# Mutational analysis of a minibinder against a putative LSM domain-containing protein

The target was a putative LSM domain-containing protein from Pentapetalae.

Target sequence: MHFFAEEVIVLLIDDRKVYGCLRSLDHHGNIVLEGARERIIVGDLYCDVPLGLFVIRGESSILIGQLRFGMEDLPEDMMCVSEEEIKKAQKVEKEAKDLKSFMMKRMGFLDFLD

Starting binder sequence: QFIRLSDYPTFEEKYKALIKLAEKEGLDTKKISEKNFKEIMKALGGSNYIVEPDRDSNGNPRLIFRPQ

Folding the sequences together gives this model.
Amino acid sequence: MHFFAEEVIVLLIDDRKVYGCLRSLDHHGNIVLEGARERIIVGDLYCDVPLGLFVIRGESSILIGQLRFGMEDLPEDMMCVSEEEIKKAQKVEKEAKDLKSFMMKRMGFLDFLD
Amino acid sequence: QFIRLSDYPTFEEKYKALIKLAEKEGLDTKKISEKNFKEIMKALGGSNYIVEPDRDSNGNPRLIFRPQ
Repeated sequence: MHFFAEEVIVLLIDDRKVYGCLRSLDHHGNIVLEGARERIIVGDLYCDVPLGLFVIRGESSILIGQLRFGMEDLPEDMMCVSEEEIKKAQKVEKEAKDLKSFMMKRMGFLDFLD
Repeated sequence: QFIRLSDYPTFEEKYKALIKLAEKEGLDTKKISEKNFKEIMKALGGSNYIVEPDRDSNGNPRLIFRPQ
């Protein structure tokens, strides 16, 4: 069983998901990924944005998952889109969330009138 | 000190077990949302995983998902 030629996915403290080939884990808990990609997901859309050689500091990683061989194209019911398209989708999602949050505050006021 | 995700038949039960482990180990569970866990499970391709606690050299807790 080899230790760390495995592909991993890492959940970062800022909610980003990065996957890549585990090259090293140092004594400070820092992780070096080779061929790293950030996976951005919006609804049924996704995009993998290349990062190359990527260093993750130990305190920045919350979850680390070992991917199984041959599992790299896992989103079988999801649609791969361009980086430009996923960023547009992120903006739309954020705007809808902000509007929903605003409307939820107004709904609380309306419930009070009832 | 580990959980087998396959021992929990529903997503809700898997998530509750994960959060319980994270709380026990001192992880800030606000960083492990249902959305984030669902997305991680999609990336892993299923629930045939063991979840183990881990700490870096500074004592910062994190969770390791290993194939069963």

All structures, and all judgements of stronger, weaker or unchanged binding, were computed rather than measured.

## Helix 2 and the interface margins

In silico, the binder mutations G45A and N60A left affinity about level with that of the starting design, which remained the parent. A45 only grazed target R68, D73 and P75, while A60 gave up the asparagine's contact with target E59, suggesting that this contact was dispensable.

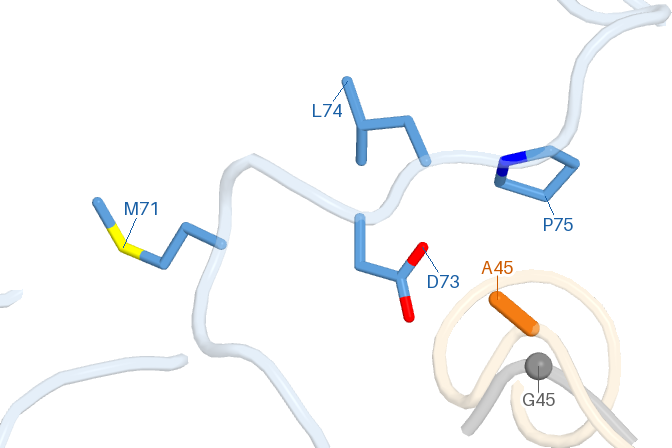
G45A near target M71, D73, L74 and P75, with the old side chain gray, the new one orange and target residues blue. These views use one predicted model apiece and draw its polar contacts as dashes; the discussion ignores those that don't recur across predictions.

The K35L/I64V variant was predicted to perform on a par with the parent. L35 lost a marginal contact with target E93, and the shorter V64 loosened its packing against target I64. Valine, also β-branched, probably preserved the shape of strand 2.

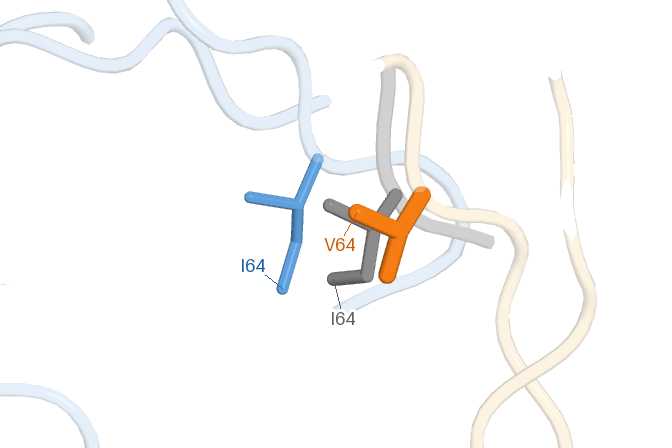
Binder mutation I64V beside target I64.

For L44W with G45A, the computed consequence was a loss in binding. L44 had rested against target G65, and tryptophan also reached target I9 and L67, but the backbone hydrogen bond from binder N48 to target R68 disappeared. Since G45A had been tolerated earlier, the bulky indole was the likelier cause.

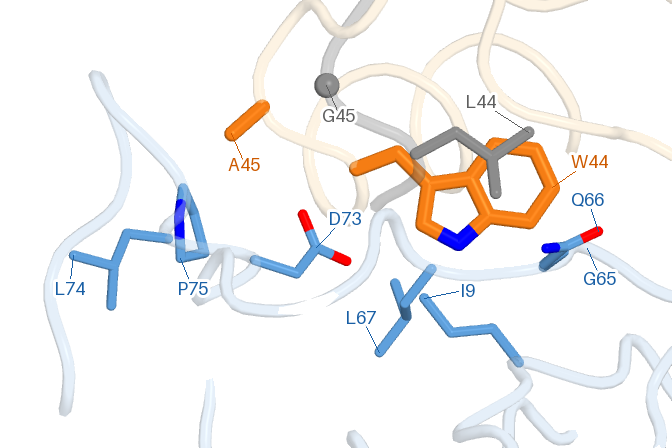
L44W and G45A with target I9, G65, Q66, L67 and D73 to P75.

Relative to the parent, the modelled outcome of A43G with G45D was essentially neutral. Position 43 touched the target only lightly as either alanine or glycine, and D45 found no stable partner, so apparently little was at stake.

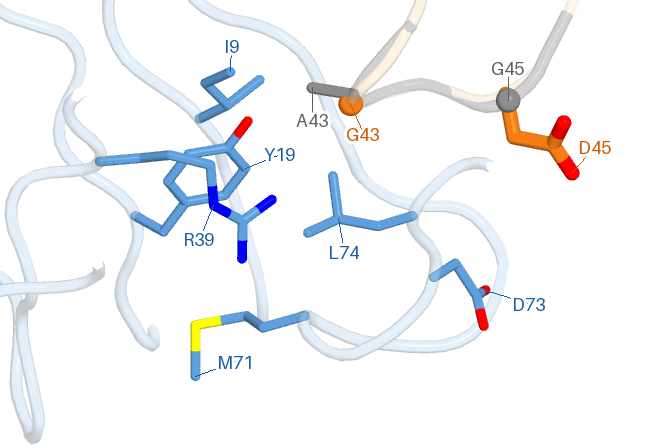
A43G and G45D with target I9, Y19, R39, M71, D73 and L74.

K31H with E39S was not expected to alter affinity appreciably. H31 retained packing against target I13 and I62 and added a hydrogen bond to the target I13 backbone. S39 still touched target K17 but lost the salt bridge to it, along with the contact to target I41. These effects may have cancelled.

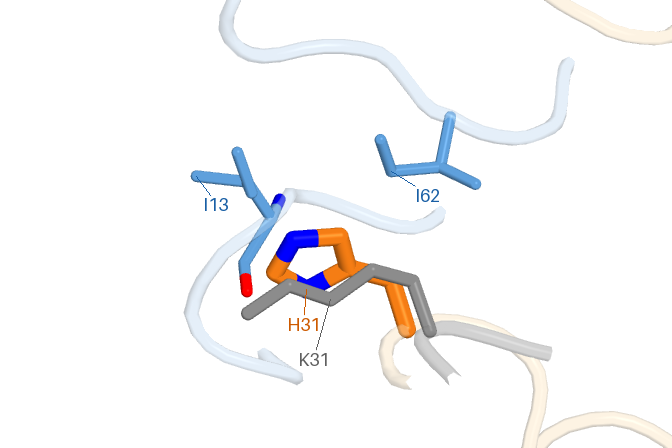
K31H beside target I13 and I62.

## The strand pairing and its surroundings

The G45A/I64P variant was predicted to perform far worse than the parent, and no reliable model of its complex emerged. Binder I64 had lain between L63 and F65, whose backbones paired with target I62, I64 and Q66. Proline lacks an amide hydrogen and constrains the backbone, so it probably disrupted this strand; G45A had previously been tolerated.

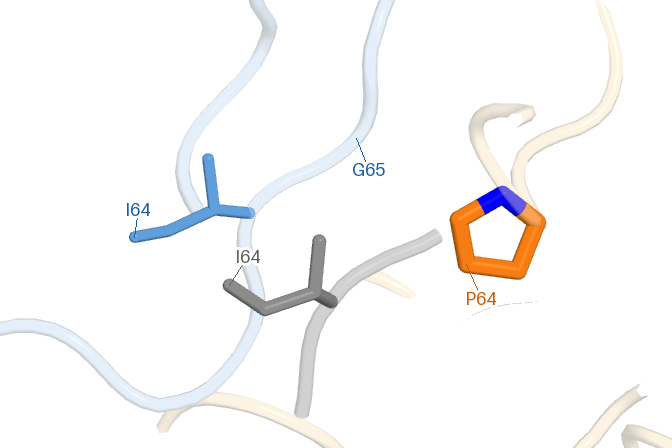
Binder mutation I64P laid onto the parent's pose, beside target I64 and G65.

For R62N with L63Y, the modelled consequence was weaker binding. N62 kept a hydrogen bond to target S61 but lost arginine's bond to the target G29 backbone and its packing against target I62 and I64. Y63 maintained the strand pairing while shifting its side-chain contact from target L63 to target I62, which binder L27 no longer touched. Either mutation could have been responsible.

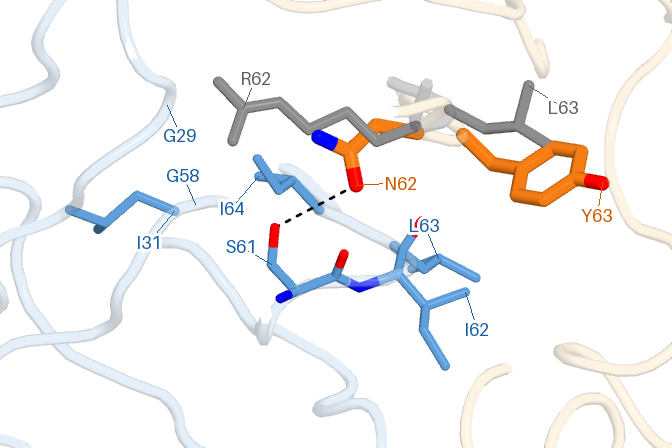
R62N and L63Y with target G29, I31, G58 and S61 to I64.

Compared with the parent, L63F with I64V made no clear difference to predicted binding. F63 no longer packed against target L63, and V64 only brushed target I64, but the backbone hydrogen bonds persisted. Pairing thus seemed to matter more here than exact side-chain fit.

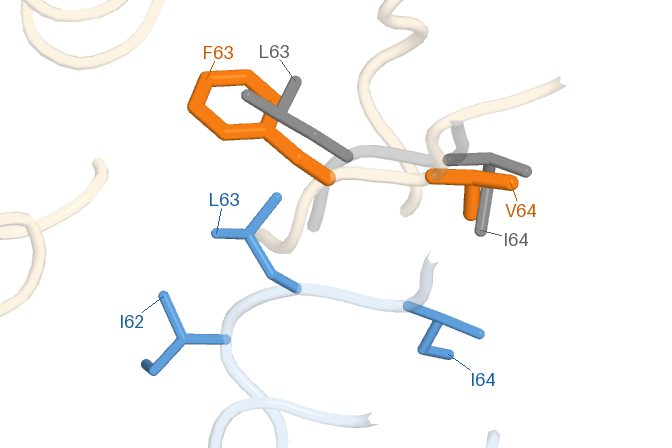
Binder mutations L63F and I64V opposite target I62, L63 and I64.

In silico, L44Y with S57L lowered affinity. Y44 added contacts with target I9, Q66 and L67 and a hydrogen bond to the target G65 backbone, but binder Y49 lost its bond to target Q66. L57 replaced a hydrogen bond to the target H27 backbone with packing against target H27 and H28. As with tryptophan, a ring at position 44 may have displaced its neighbours, although its effect was not isolated.

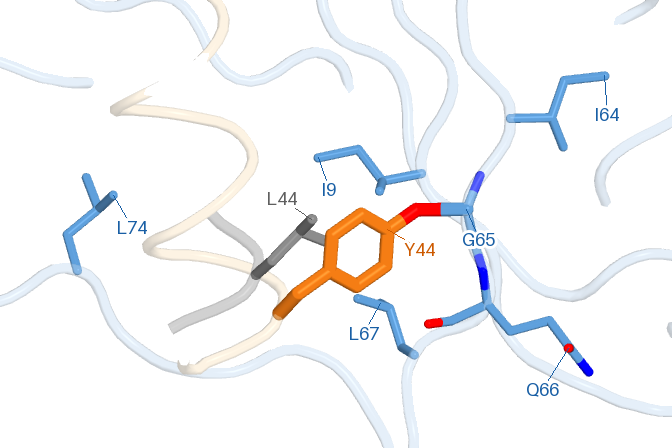
L44Y with target I9, I64 to L67 and L74.

## Helix 2 and the preceding loop

The K31Y/K42T variant was predicted to outperform the parent and became the new parent. Y31 contacted target I13 and I62 as lysine had, and an aromatic ring plausibly suited these nonpolar residues better. T42 made only glancing contacts, but adjacent A43 now packed against target M71 and formed a backbone hydrogen bond with target E72. The gain could not be assigned to either mutation alone.

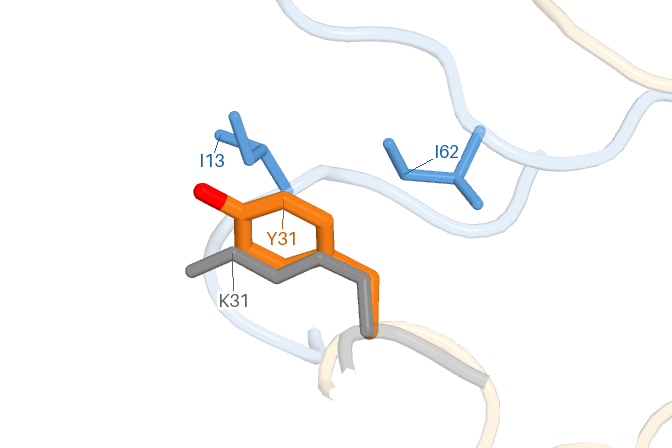
K31Y beside target I13 and I62.

For Y31N with S57A, the computed effect on complex formation was a loss. The small, polar N31 touched target I62 but no longer target I13, and A57 could not keep serine's hydrogen bond to target H28. Binder A43 also lost its contacts with target M71 and E72. Any of these changes might have contributed.

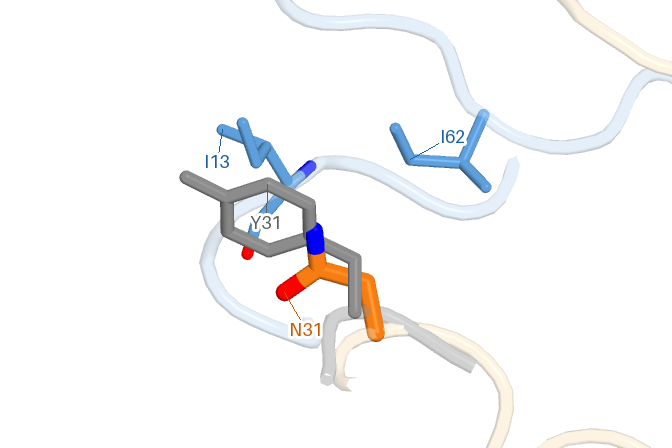
Y31N beside target I13 and I62.

Against the parent, the modelled outcome of N36S with P61V was a gain, and both mutations were carried forward. Their own contacts did not explain it: S36, like asparagine, touched target L11 and hydrogen-bonded to target D15 and K17, while position 61 still only grazed target S61. A subtle repositioning may have helped, since binder I32 and I40 gained packing against target L63 and L11, respectively, and binder D56 no longer sat near the like-charged target E59.

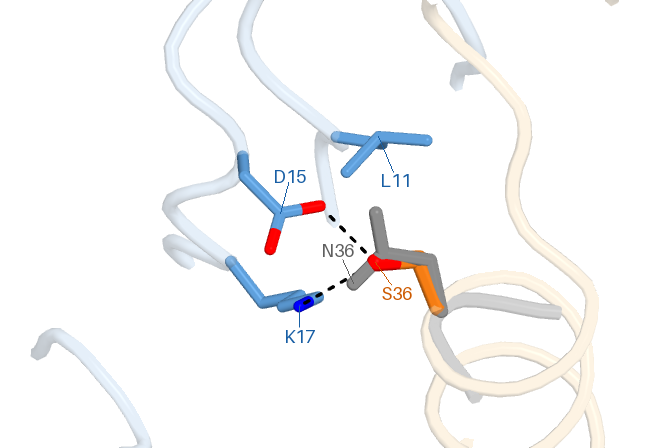
N36S with target L11, D15 and K17.

## Strand 2 and the periphery

N58T with F65K was expected to lower affinity sharply, and the binder could not be placed with confidence. In the parent, N58 had hydrogen-bonded to target H28, while F65 had lain against target L63 and paired with the backbone of target I64 and Q66. A charge at this nonpolar site was a plausible cause, though N58T could not be excluded.

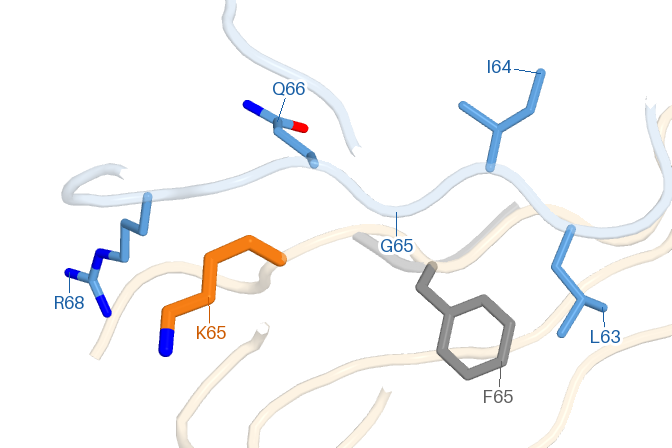
F65K laid onto the parent's pose, with target L63 to Q66 and R68.

The S47Y/L63M variant was predicted to bind less well than the parent. Local contacts offered no explanation, as Y47 had no stable partner and M63 reproduced leucine's interactions. Further away, binder A43 lost target M71 and E72, and binder N60 lost target G58.

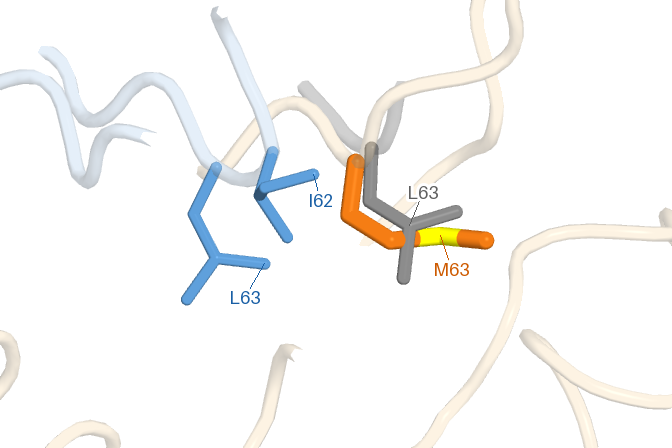
Binder mutation L63M opposite target I62 and L63.

For E12K with T42R, the computed consequence was reduced binding. Position 12, in helix 1, had no lasting target contact before or after. R42 reached target M78, but binder A43 again lost target M71 and E72, and binder N58 lost its hydrogen bond to target H28. A long, basic residue at position 42, like the original lysine, may have hindered the approach of this target loop.

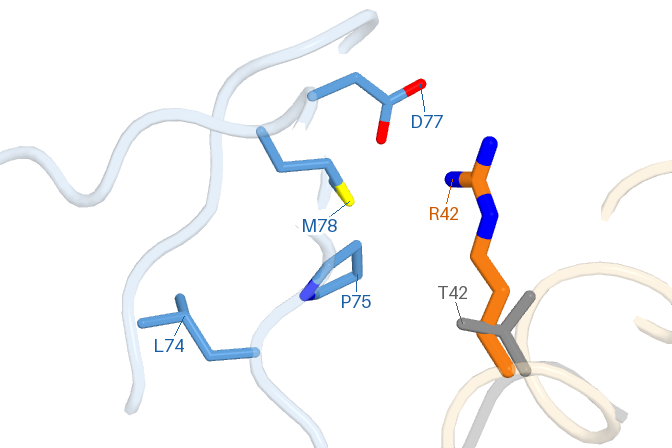
T42R with target L74, P75, D77 and M78.

Relative to the parent, S57N with P67W left predicted binding about the same and was not retained. N57 kept its backbone pairing with target H27 but lost serine's other hydrogen bonds to target H27 and H28. W67 kept contact with target R68, reached target F69 and exchanged packing against target Q66 for a backbone hydrogen bond. The gains and losses may have balanced.

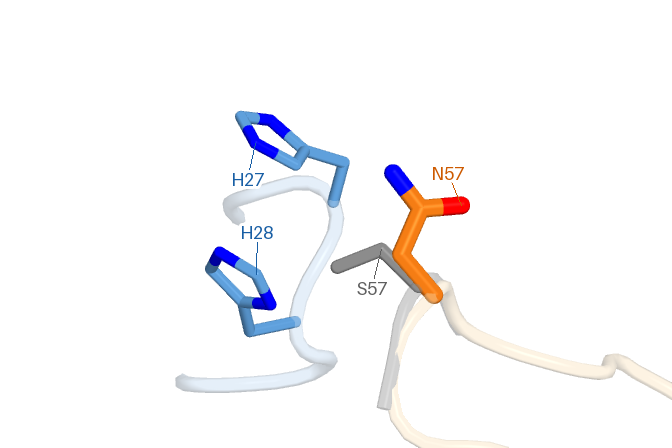
S57N beside target H27 and H28.

## The complete interface

The best design carried K31Y, N36S, K42T and P61V and was predicted to bind far better than the starting design.

Final binder sequence: QFIRLSDYPTFEEKYKALIKLAEKEGLDTKYISEKSFKEIMTALGGSNYIVEPDRDSNGNVRLIFRPQ

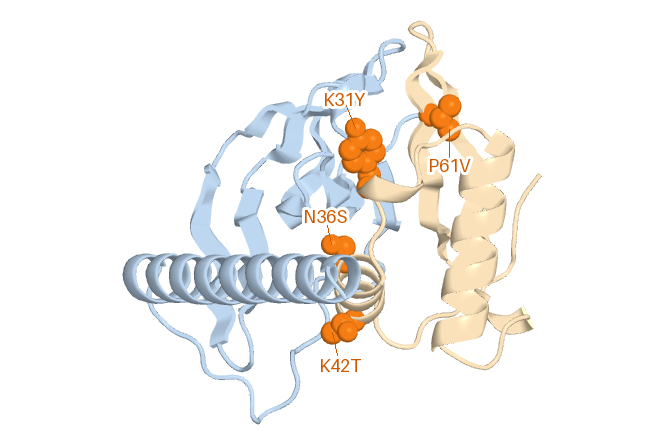
The final complex, with the target pale blue, the binder pale orange and side chains differing from the start as orange spheres.

The predictions favored a regular binder strand in which positions 63 and 65 paired with the backbone of target I62, I64 and Q66. Its preferred side chains were arginine at 62, leucine or phenylalanine at 63, isoleucine or valine at 64, and phenylalanine at 65. Binder L27, Y31, I32 and I40 supplied nonpolar surface for target I9, L11, I13, I62 and L63.

Around this core, the models favored a small hydrogen-bonding residue at binder position 36, facing target D15 and K17, together with valine at 61, and a polar residue at 57 for target H27 and H28. Threonine at 42 accompanied the contact of binder A43 with target M71 and E72, and every variant that lost this contact was predicted to bind less well.

The predictions argued most strongly against proline at binder position 64 and lysine at 65, and also against large aromatics at 44 and arginine at 42, although each was tested only alongside a second mutation. Extra contacts from a larger side chain brought no predicted benefit when existing hydrogen bonds were lost in exchange.